Fitting a nanobody to a helical face of ribonuclease III

How does a binder grip a surface that is mostly greasy but carries a positive charge in its midst? This site on ribonuclease III from Planctomycetota poses that problem: its helices display aliphatic and aromatic side chains around an arginine. Nonpolar groups need a snug fit, while a polar group needs partners to replace any water it loses.

The target sequence: MDAKWLLQVVARRAFGDTPRYFVLDELGPDHCKCFKAAAQLGDKRFPAAWGTSKADVEQKAAKNALAHIYGDPIPYPAE

The starting binder, a 120-residue nanobody: QVQLQESGGGLVQAGGSLRLSCAASGSGSGINVMGWYRQAPGKQRELLASIIGVNITNYADSVKDRFTISRDNAKNTVYLQINSLKPEDTAVYYCNSFVLSPDGNRYDYWGQGTQVTVSS

Backbone model:
């Protein structure tokens, strides 16, 4: 199950658009960077996550967005 | 399985307002996107407004200044407030429930529609 795919289905249905992902922060040296990112639908930005690559953080941000929509605990809190 | 029943349509003079209701019964597991659509004679059905949860909303540009979608969690009911009505708003208004399960299955449920007729 691909969280970005599920969020895209929801975004297309509700907004006629795709989710956007915003990198909000980076930490660490060039060979060991972590990225903070959040998914956004329309004007709503969902809880951010940290990940070890841009691809990794986007999947985690999508999982946070889906959890938020479901009313579930955020699986990858960024504080 | 979800069943939907729309109400609140009718005949109204131009400039008037109506509040449409969509009562949902039954249950589904997953993300629920509720939407209001309309279809005028000879035209395609168009999305007017959508809501996820209680406050994640979107509107078609043509109606965003006159229509408001809202949800009452306790009553499992979605509303469409339609203000400043014009003759061109005459249509059958439909409620839709889209359910995306955790497994990726997609379900669409439609109501029977409620007629809104706006006289000049």
């Amino acid at each position: 199950m691909d969280a970005k795919w599920l969020l895209q289905v929801v975004a297309r249905r509700a907004f006629g658009d795709t989710p956007r992902y915003f990198v909000l922060d980076e930490l660490g040296p060039d060979h060991c960077k972590c990225f903070k990112a959040a998914a956004q639908l329309g004007d709503k930005r969902f809880p951010a996550a940290w990940g070890t690559s841009k691809a990794d953080v986007e999947q985690k941000a999508a999982k946070n967005a889906l959890a938020h929509i479901y009313g579930d605990p955020i699986p990858y809190p960024a504080e | 399985q979800v069943q939907l029943q729309e109400s609140g349509g009718g005949l109204v003079q131009a400039g008037g307002s109506l509040r449409l209701s969509c009562a949902a019964s039954g249950s589904g597991s997953g993300i629920n996107v509720m939407g209001w659509y309309r279809q005028a004679p000879g035209k395609q059905r168009e999305l007017l407004a959508s809501i996820i949860g209680v406050n994640i909303t979107n509107y078609a540009d043509s109606v965003k200044d006159r229509f408001t979608i809202s949800r009452d969690n306790a009553k499992n009911t979605v509303y469409l407030q339609i203000n400043s009505l014009k003759p061109e708003d005459t249509a059958v208004y439909y409620c839709n429930s889209f359910v995306l399960s955790p497994d990726g299955n997609r379900y669409d449920y439609w109501g029977q529609g409620t007629q809104v007729t706006v006289s000049s």

Numbering runs sequentially along each chain and follows no antibody scheme. The structures here, like every shift in binding, come from computation and not from measurement. Each step modifies the running best, which begins as the starting nanobody.

Problem: What does V99I+R106Q do, enlarging a nonpolar side chain and removing a positive charge in the binder's CDR3 loop?

Solution: The pair is predicted to boost binding and becomes the running best. Position 99 has no lasting target contact either way. R106 lies against the target's W5 and V9, whereas Q106 keeps only V9, and the binder's V33 loses touch with the target's R13. Less positive charge near R13 may help, but neither swap is tested alone.

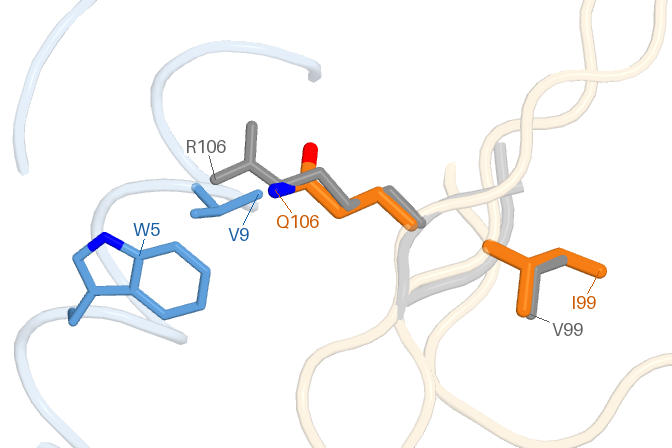
R106Q and V99I beside the target's W5 and V9, with old side chains gray, new ones orange and target residues blue. Throughout, dashed lines are the polar contacts of just the one model drawn; only those that persist from model to model count as bonds in the text.

Problem: How does N105R fare, adding a positive charge to CDR3?

Solution: Predicted binding is essentially unchanged, and the swap is not kept. Neither asparagine nor arginine engages the target steadily here, so the charge presumably has nothing to act on.

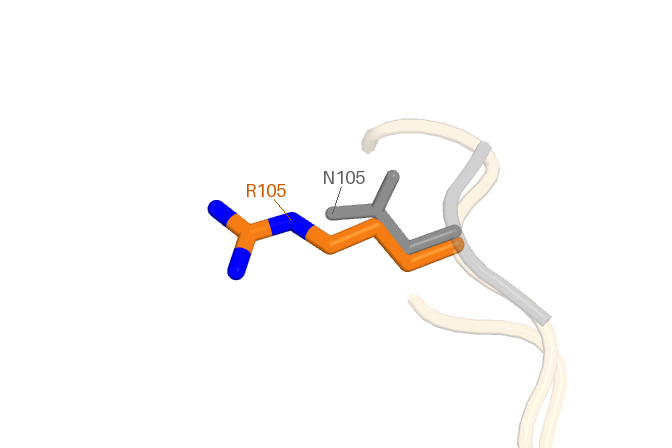
N105R, with no target residue near enough to draw.

Problem: What follows from G30W+F98L, which adds a bulky ring to CDR1 and removes one from CDR3?

Solution: The variant scores far below the running best and is dropped. Beforehand, the binder's G30 grazes the target's Y70, and F98 covers the target's V9 and R13. Afterwards no reliable binding position emerges. Tryptophan may crowd the interface, or leucine may cover too little of the helix.

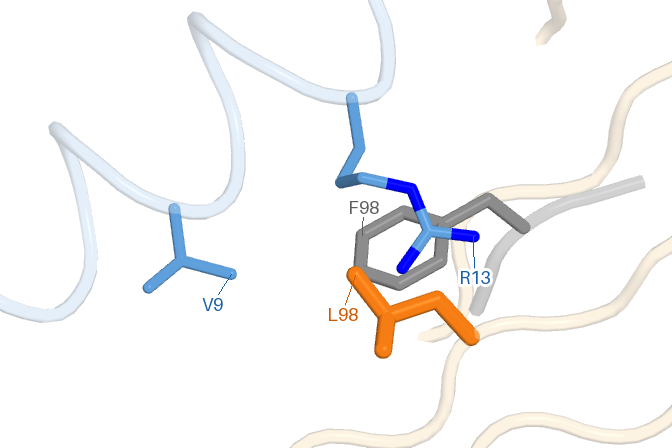
F98L with the target's V9 and R13.

Problem: What about I31M+S50G, a more flexible side chain in CDR1 and none at all at a CDR2 position?

Solution: This pair is predicted to bind more weakly and is discarded. M31 meets the same target residues as I31: V10, I69 and Y70. The binder's S50, however, hydrogen-bonds to the backbone of the target's A14, while glycine merely brushes A14 and F15. The binder's N58 also loses its bond to that backbone. These polar losses are the likelier cause, though methionine may contribute.

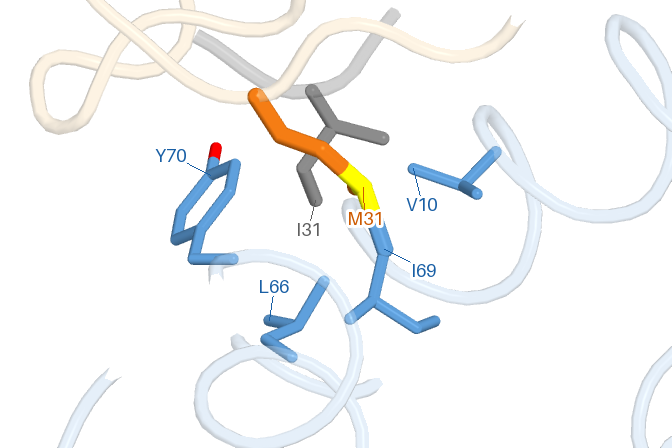
I31M among the target's V10, L66, I69 and Y70.

Problem: How does the complex respond when N58L+N96H replaces asparagines in CDR2 and CDR3?

Solution: The swaps are predicted to destabilize it, so both asparagines stay. L58 still rests on the target's F15 but cannot make N58's side-chain hydrogen bond to the A14 backbone. H96 only skims the target's R13, to which N96 hydrogen-bonds. The binder's I31 and I56 also lose I69 and F15, respectively. New bonds from the binder's V54 to I69 and Q106 to R13 apparently fail to compensate.

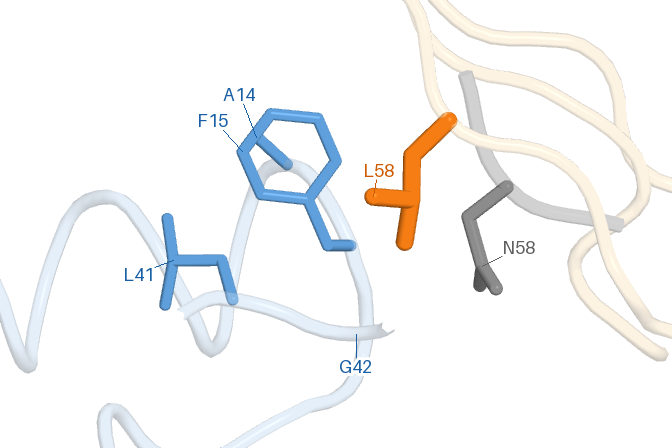
N58L near the target's A14, F15, L41 and G42.

Problem: What is the effect of S101Q, a longer polar side chain in CDR3?

Solution: It outperforms the running best in silico and takes its place. Serine is marginally in touch with the target's Y70, glutamine just as marginally with L6, and the binder's Q106 leaves the target's V9. The contacts do not explain the gain.

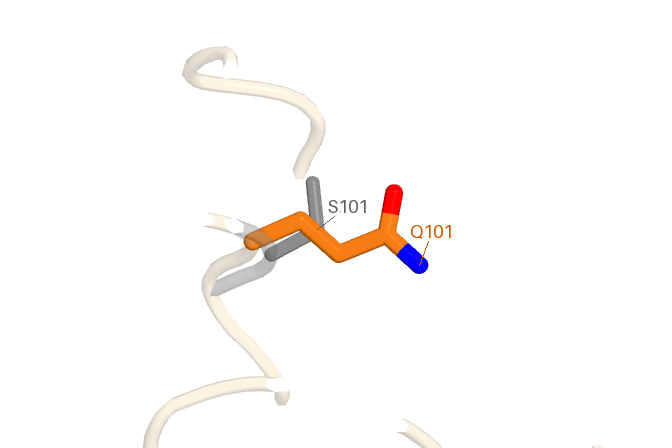
S101Q, with no target residue in drawing range.

Problem: What happens when D103S+N105R removes a negative charge from CDR3 and adds a positive one?

Solution: The design is predicted to bind more tightly, and both swaps carry forward. Position 103 grazes the target's M1 before and after, and position 105 stays clear of the target. N105R alone was neutral earlier, which points toward D103S, but the background has since changed and no new contact accounts for the result.

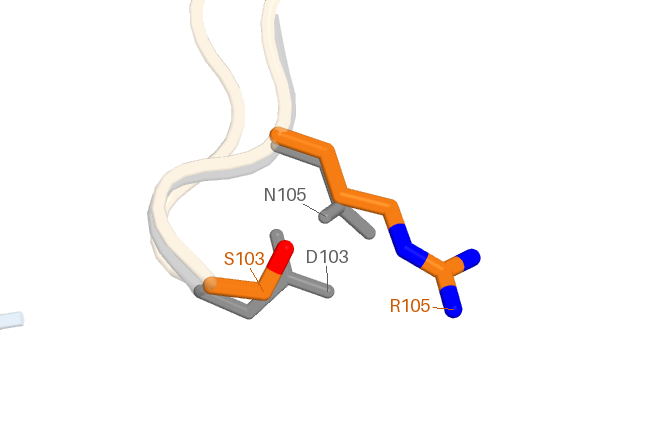
D103S and N105R, with no target residue close enough to show.

Problem: Where does D108G lead, stripping an acidic side chain from CDR3?

Solution: It is predicted to diminish binding and is rejected. The binder's D108 forms a salt bridge with the target's R13, and glycine offers no replacement. As this swap comes alone, it suggests that the arginine benefits from a partner here.

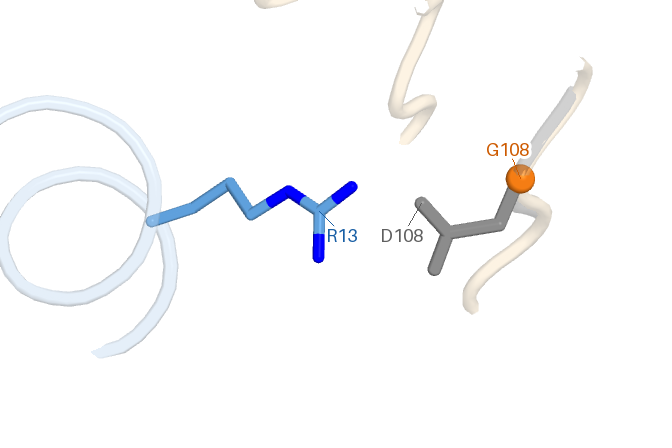
D108G beside the target's R13.

Problem: How does S50E perform, placing an acidic side chain in CDR2?

Solution: It falls far below the running best in silico and is abandoned. Serine nestles against the target's A14 and bonds to its backbone, whereas the glutamate variant has no dependable modelled arrangement. Although R13 is nearby, this spot probably suits a small hydrogen-bond donor better than a long, charged acceptor.

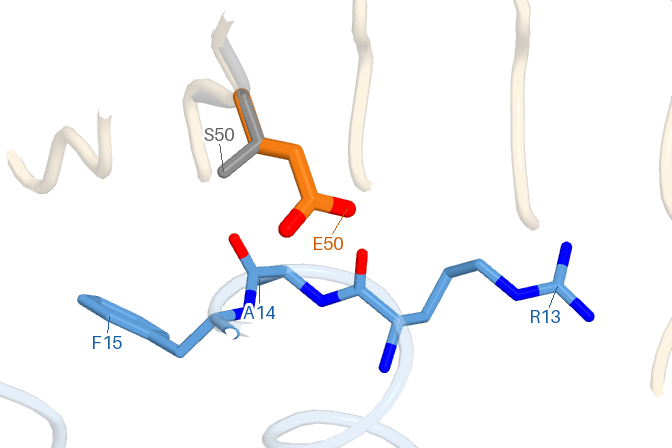
S50E laid onto the earlier design's pose, with the target's R13, A14 and F15.

Problem: What comes of I52V+I56R, shortening one CDR2 isoleucine and replacing another with arginine?

Solution: The pair is predicted to destabilize the complex severely and is not adopted. V52 adds the target's F15, I69 and Y70 to the original A14 contact. R56 keeps the isoleucine's contacts with F15 and F46 and gains I69, but brings positive charge close to the target's K44. The binder shifts, and its N58 loses the bond to A14. Repulsion and that lost bond plausibly outweigh the extra contact.

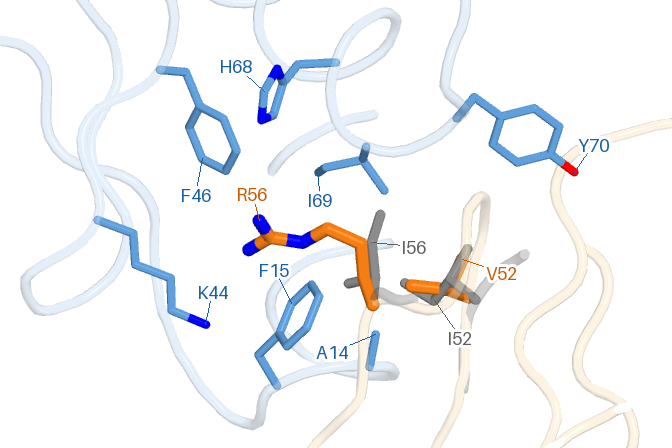
I56R and I52V, with the old binder laid onto the new pose, near the target's A14, F15, K44, F46, I69 and Y70.

Problem: What does an extra methylene in CDR1, V33I, achieve?

Solution: The variant scores level with the running best, so valine stays. V33 touches the target's R13 and A14, while I33 touches V10 and A14. The binder's P102 also gains a backbone hydrogen bond with the target's M1. Gains and losses seem to cancel.

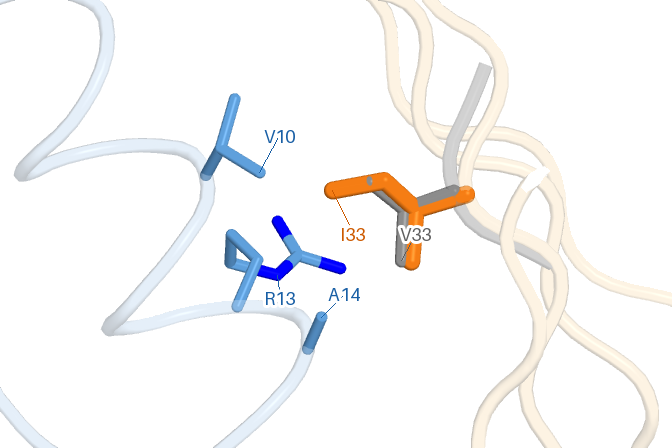
V33I against the target's V10, R13 and A14.

Problem: How does CDR2 take S50Y+I56T, a large aromatic paired with a small polar residue?

Solution: The combination is predicted to diminish binding sharply and is set aside. Y50 lies against the target's R13 and A14 and hydrogen-bonds to R13, but forfeits serine's bond to the A14 backbone. T56 retains the target's F15 and loses F46, while the binder's V33 comes off A14. Either the missing backbone bond or the thinner nonpolar cover could be responsible.

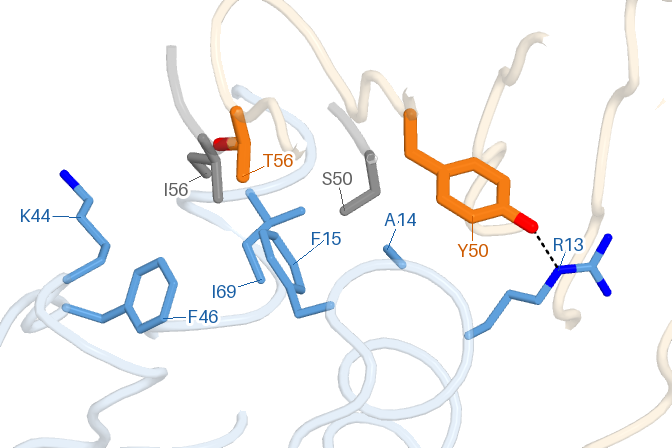
I56T and S50Y with the target's R13, A14, F15, K44, F46 and I69.

Problem: What results from P102L+G104R, replacing a proline and a glycine in CDR3?

Solution: The pair underperforms in silico and is left behind. The old residues only skim the target around M1 and L6. Now L102 settles on the target's M1 and R104 on its W5, while the target's I69 passes from the binder's I31 to I52. Firmer contact brings no predicted benefit, perhaps because the loop needs glycine's flexibility.

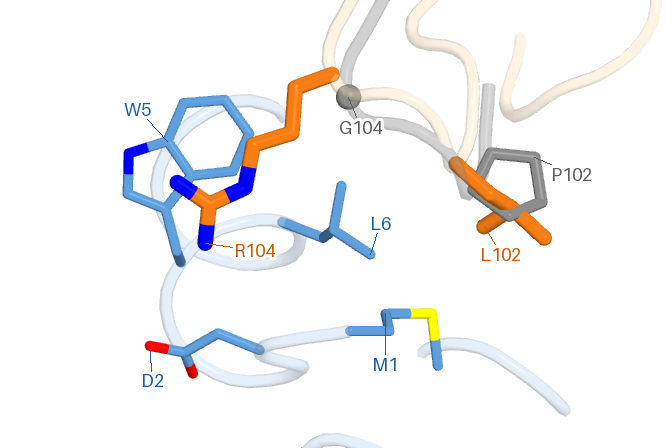
G104R and P102L near the target's M1, D2, W5 and L6.

Problem: What if D108N turns the CDR3 carboxylate into an amide?

Solution: Predicted binding holds about steady, and aspartate is retained. The salt bridge to the target's R13 becomes a hydrogen bond. Since glycine scored lower here, having a polar partner for R13 appears to matter more than a full negative charge.

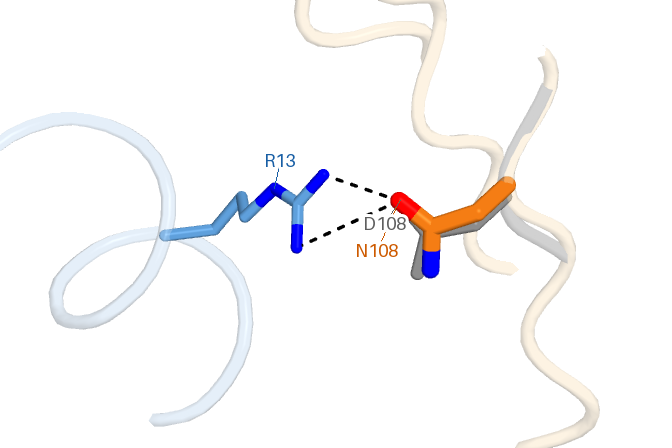
D108N next to the target's R13.

Problem: How do I52V+P102L behave together, one in CDR2 and one in CDR3?

Solution: They are predicted to stabilize the complex and form the new running best. I52 presses on the target's A14, whereas V52 lightly brushes V10, A14 and I69. Position 102 grazes M1 and L6 either way. These contacts do not explain the gain. Both swaps appeared earlier in losing pairs, which casts suspicion on their former partners, I56R and G104R.

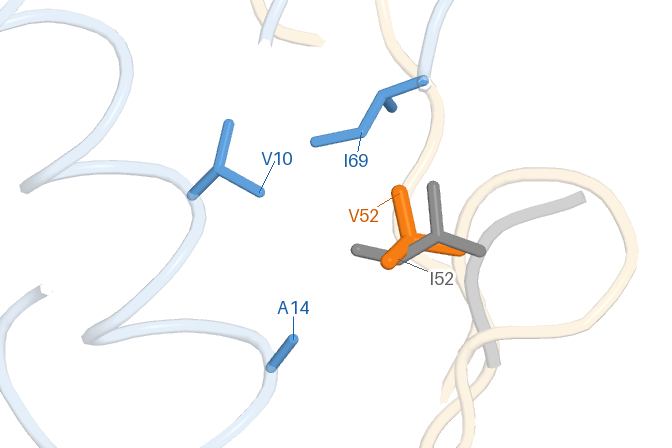
I52V near the target's V10, A14 and I69.

Problem: What does V33I do in CDR1 on this background?

Solution: This time it is predicted to bind much more weakly, and valine stays. I33 keeps the target's R13 and A14 and adds V10. The target's I69 loses the binder's I31 and meets V54 and I56 instead. The binder may be seated less favorably, though the contacts leave the size of the drop unexplained. A swap's effect can evidently depend on the surrounding sequence.

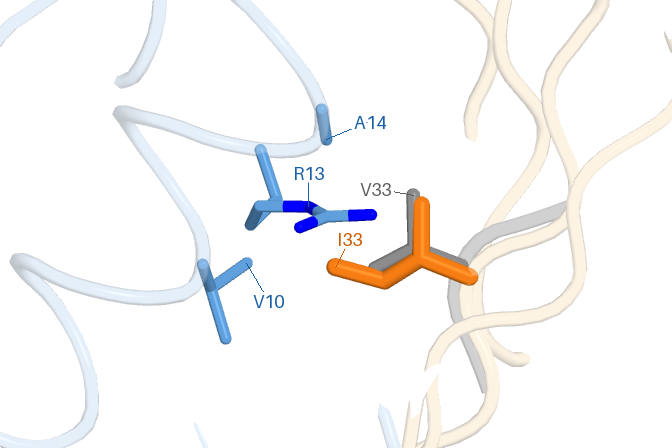
V33I with the target's V10, R13 and A14.

Problem: What is the outcome of V33W+N96D, a large ring in CDR1 and an acid in CDR3?

Solution: The variant underperforms badly in silico and is dropped. The binder's V33 and N96 both meet the target's R13, but the new design cannot be placed with any certainty. Aspartate could in principle pair with arginine, so crowding by tryptophan is the more natural suspect, although the swaps are not separated.

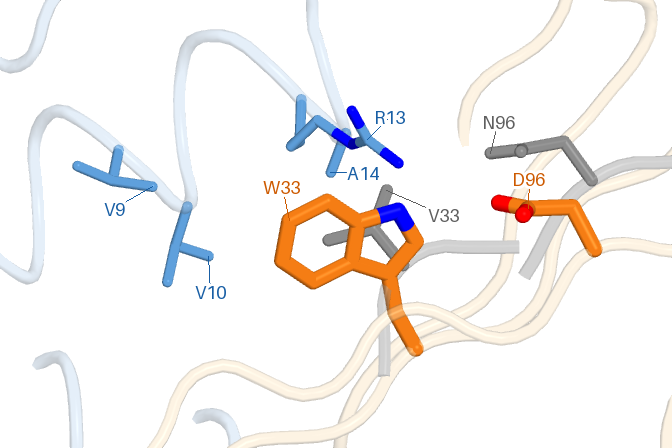
V33W and N96D with the target's V9, V10, R13 and A14.

Problem: How does I56V+F98Y fare, trimming a CDR2 side chain and adding a hydroxyl in CDR3?

Solution: It scores far below the running best and is not kept. V56 holds the target's F15 and gains I69, but loses K44 and F46. Y98 covers V9 and R13 as phenylalanine does. Again the binder's I31 leaves I69 as V54 bonds to it. Shorter reach at position 56 may be costly, and so may the hydroxyl.

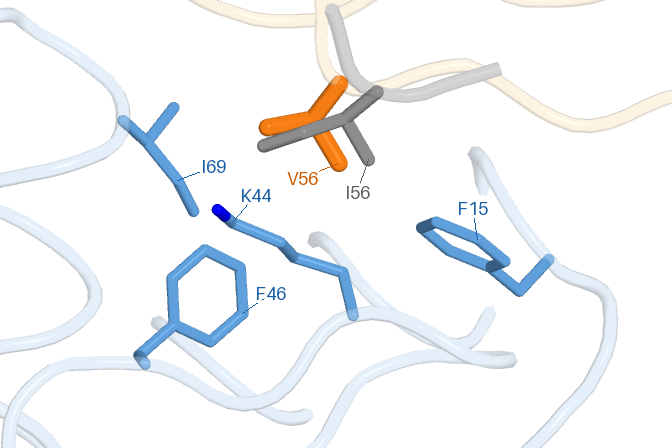
I56V among the target's F15, K44, F46 and I69.

Problem: What about G30D+F98Y, the same CDR3 tyrosine with an acid in CDR1?

Solution: These swaps are predicted to diminish binding greatly and are rejected. No trustworthy complex emerges to show what becomes of G30's light touch on the target's Y70 or F98's hold on V9 and R13. Every change at either position accompanies a large predicted loss, but none is tested alone.

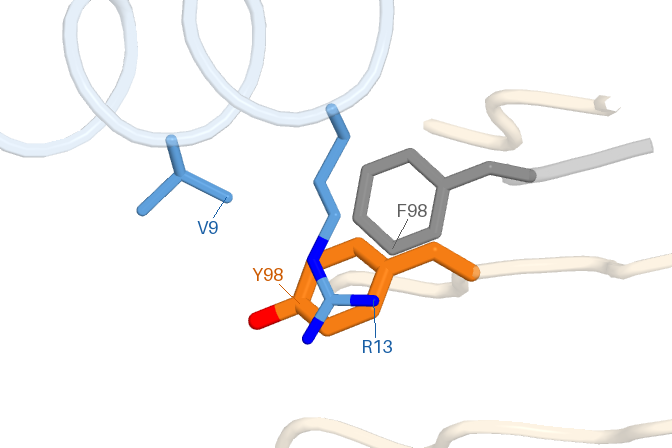
F98Y with the target's V9 and R13.

The overall best carries I52V+V99I+S101Q+P102L+D103S+N105R+R106Q. It scores far above the start, and its interface is modelled with confidence.

Its sequence: QVQLQESGGGLVQAGGSLRLSCAASGSGSGINVMGWYRQAPGKQRELLASIVGVNITNYADSVKDRFTISRDNAKNTVYLQINSLKPEDTAVYYCNSFILQLSGRQYDYWGQGTQVTVSS

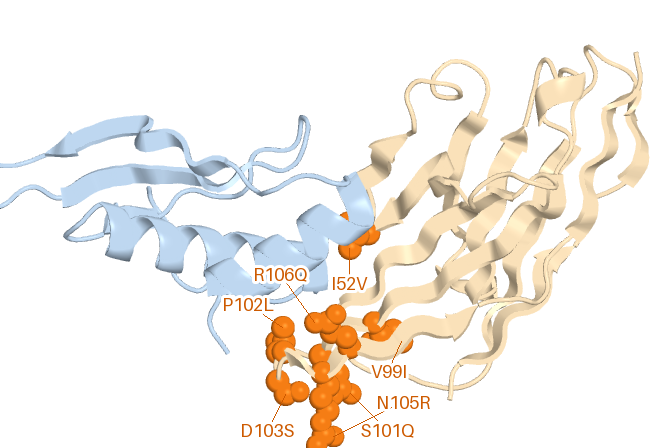
The whole final complex, with the target pale blue, the binder pale orange and side chains that differ from the start as orange spheres.

What does this target want from a binder? The predictions favor keeping the central contacts and tuning their surroundings, chiefly in CDR3. Nonpolar side chains carry much of the modelled interface: the binder's I31 on the target's V10 and I69, V33 on R13 and A14, I56 on F15, K44 and F46, F98 on V9 and R13, and L100 on L6 and V9. The exposed A14 backbone is served by small hydrogen-bonding residues, the binder's S50 and N58. The target's R13 is served by polar partners, N96 and either aspartate or asparagine at 108.

The predictions disfavor glutamate at binder position 50, glycine at 108 and anything larger than valine at 33. With less certainty, since the swaps came in pairs, they also argue against positive charge near the target's K44, a shorter side chain at 56, and replacing the binder's G30, F98 or G104.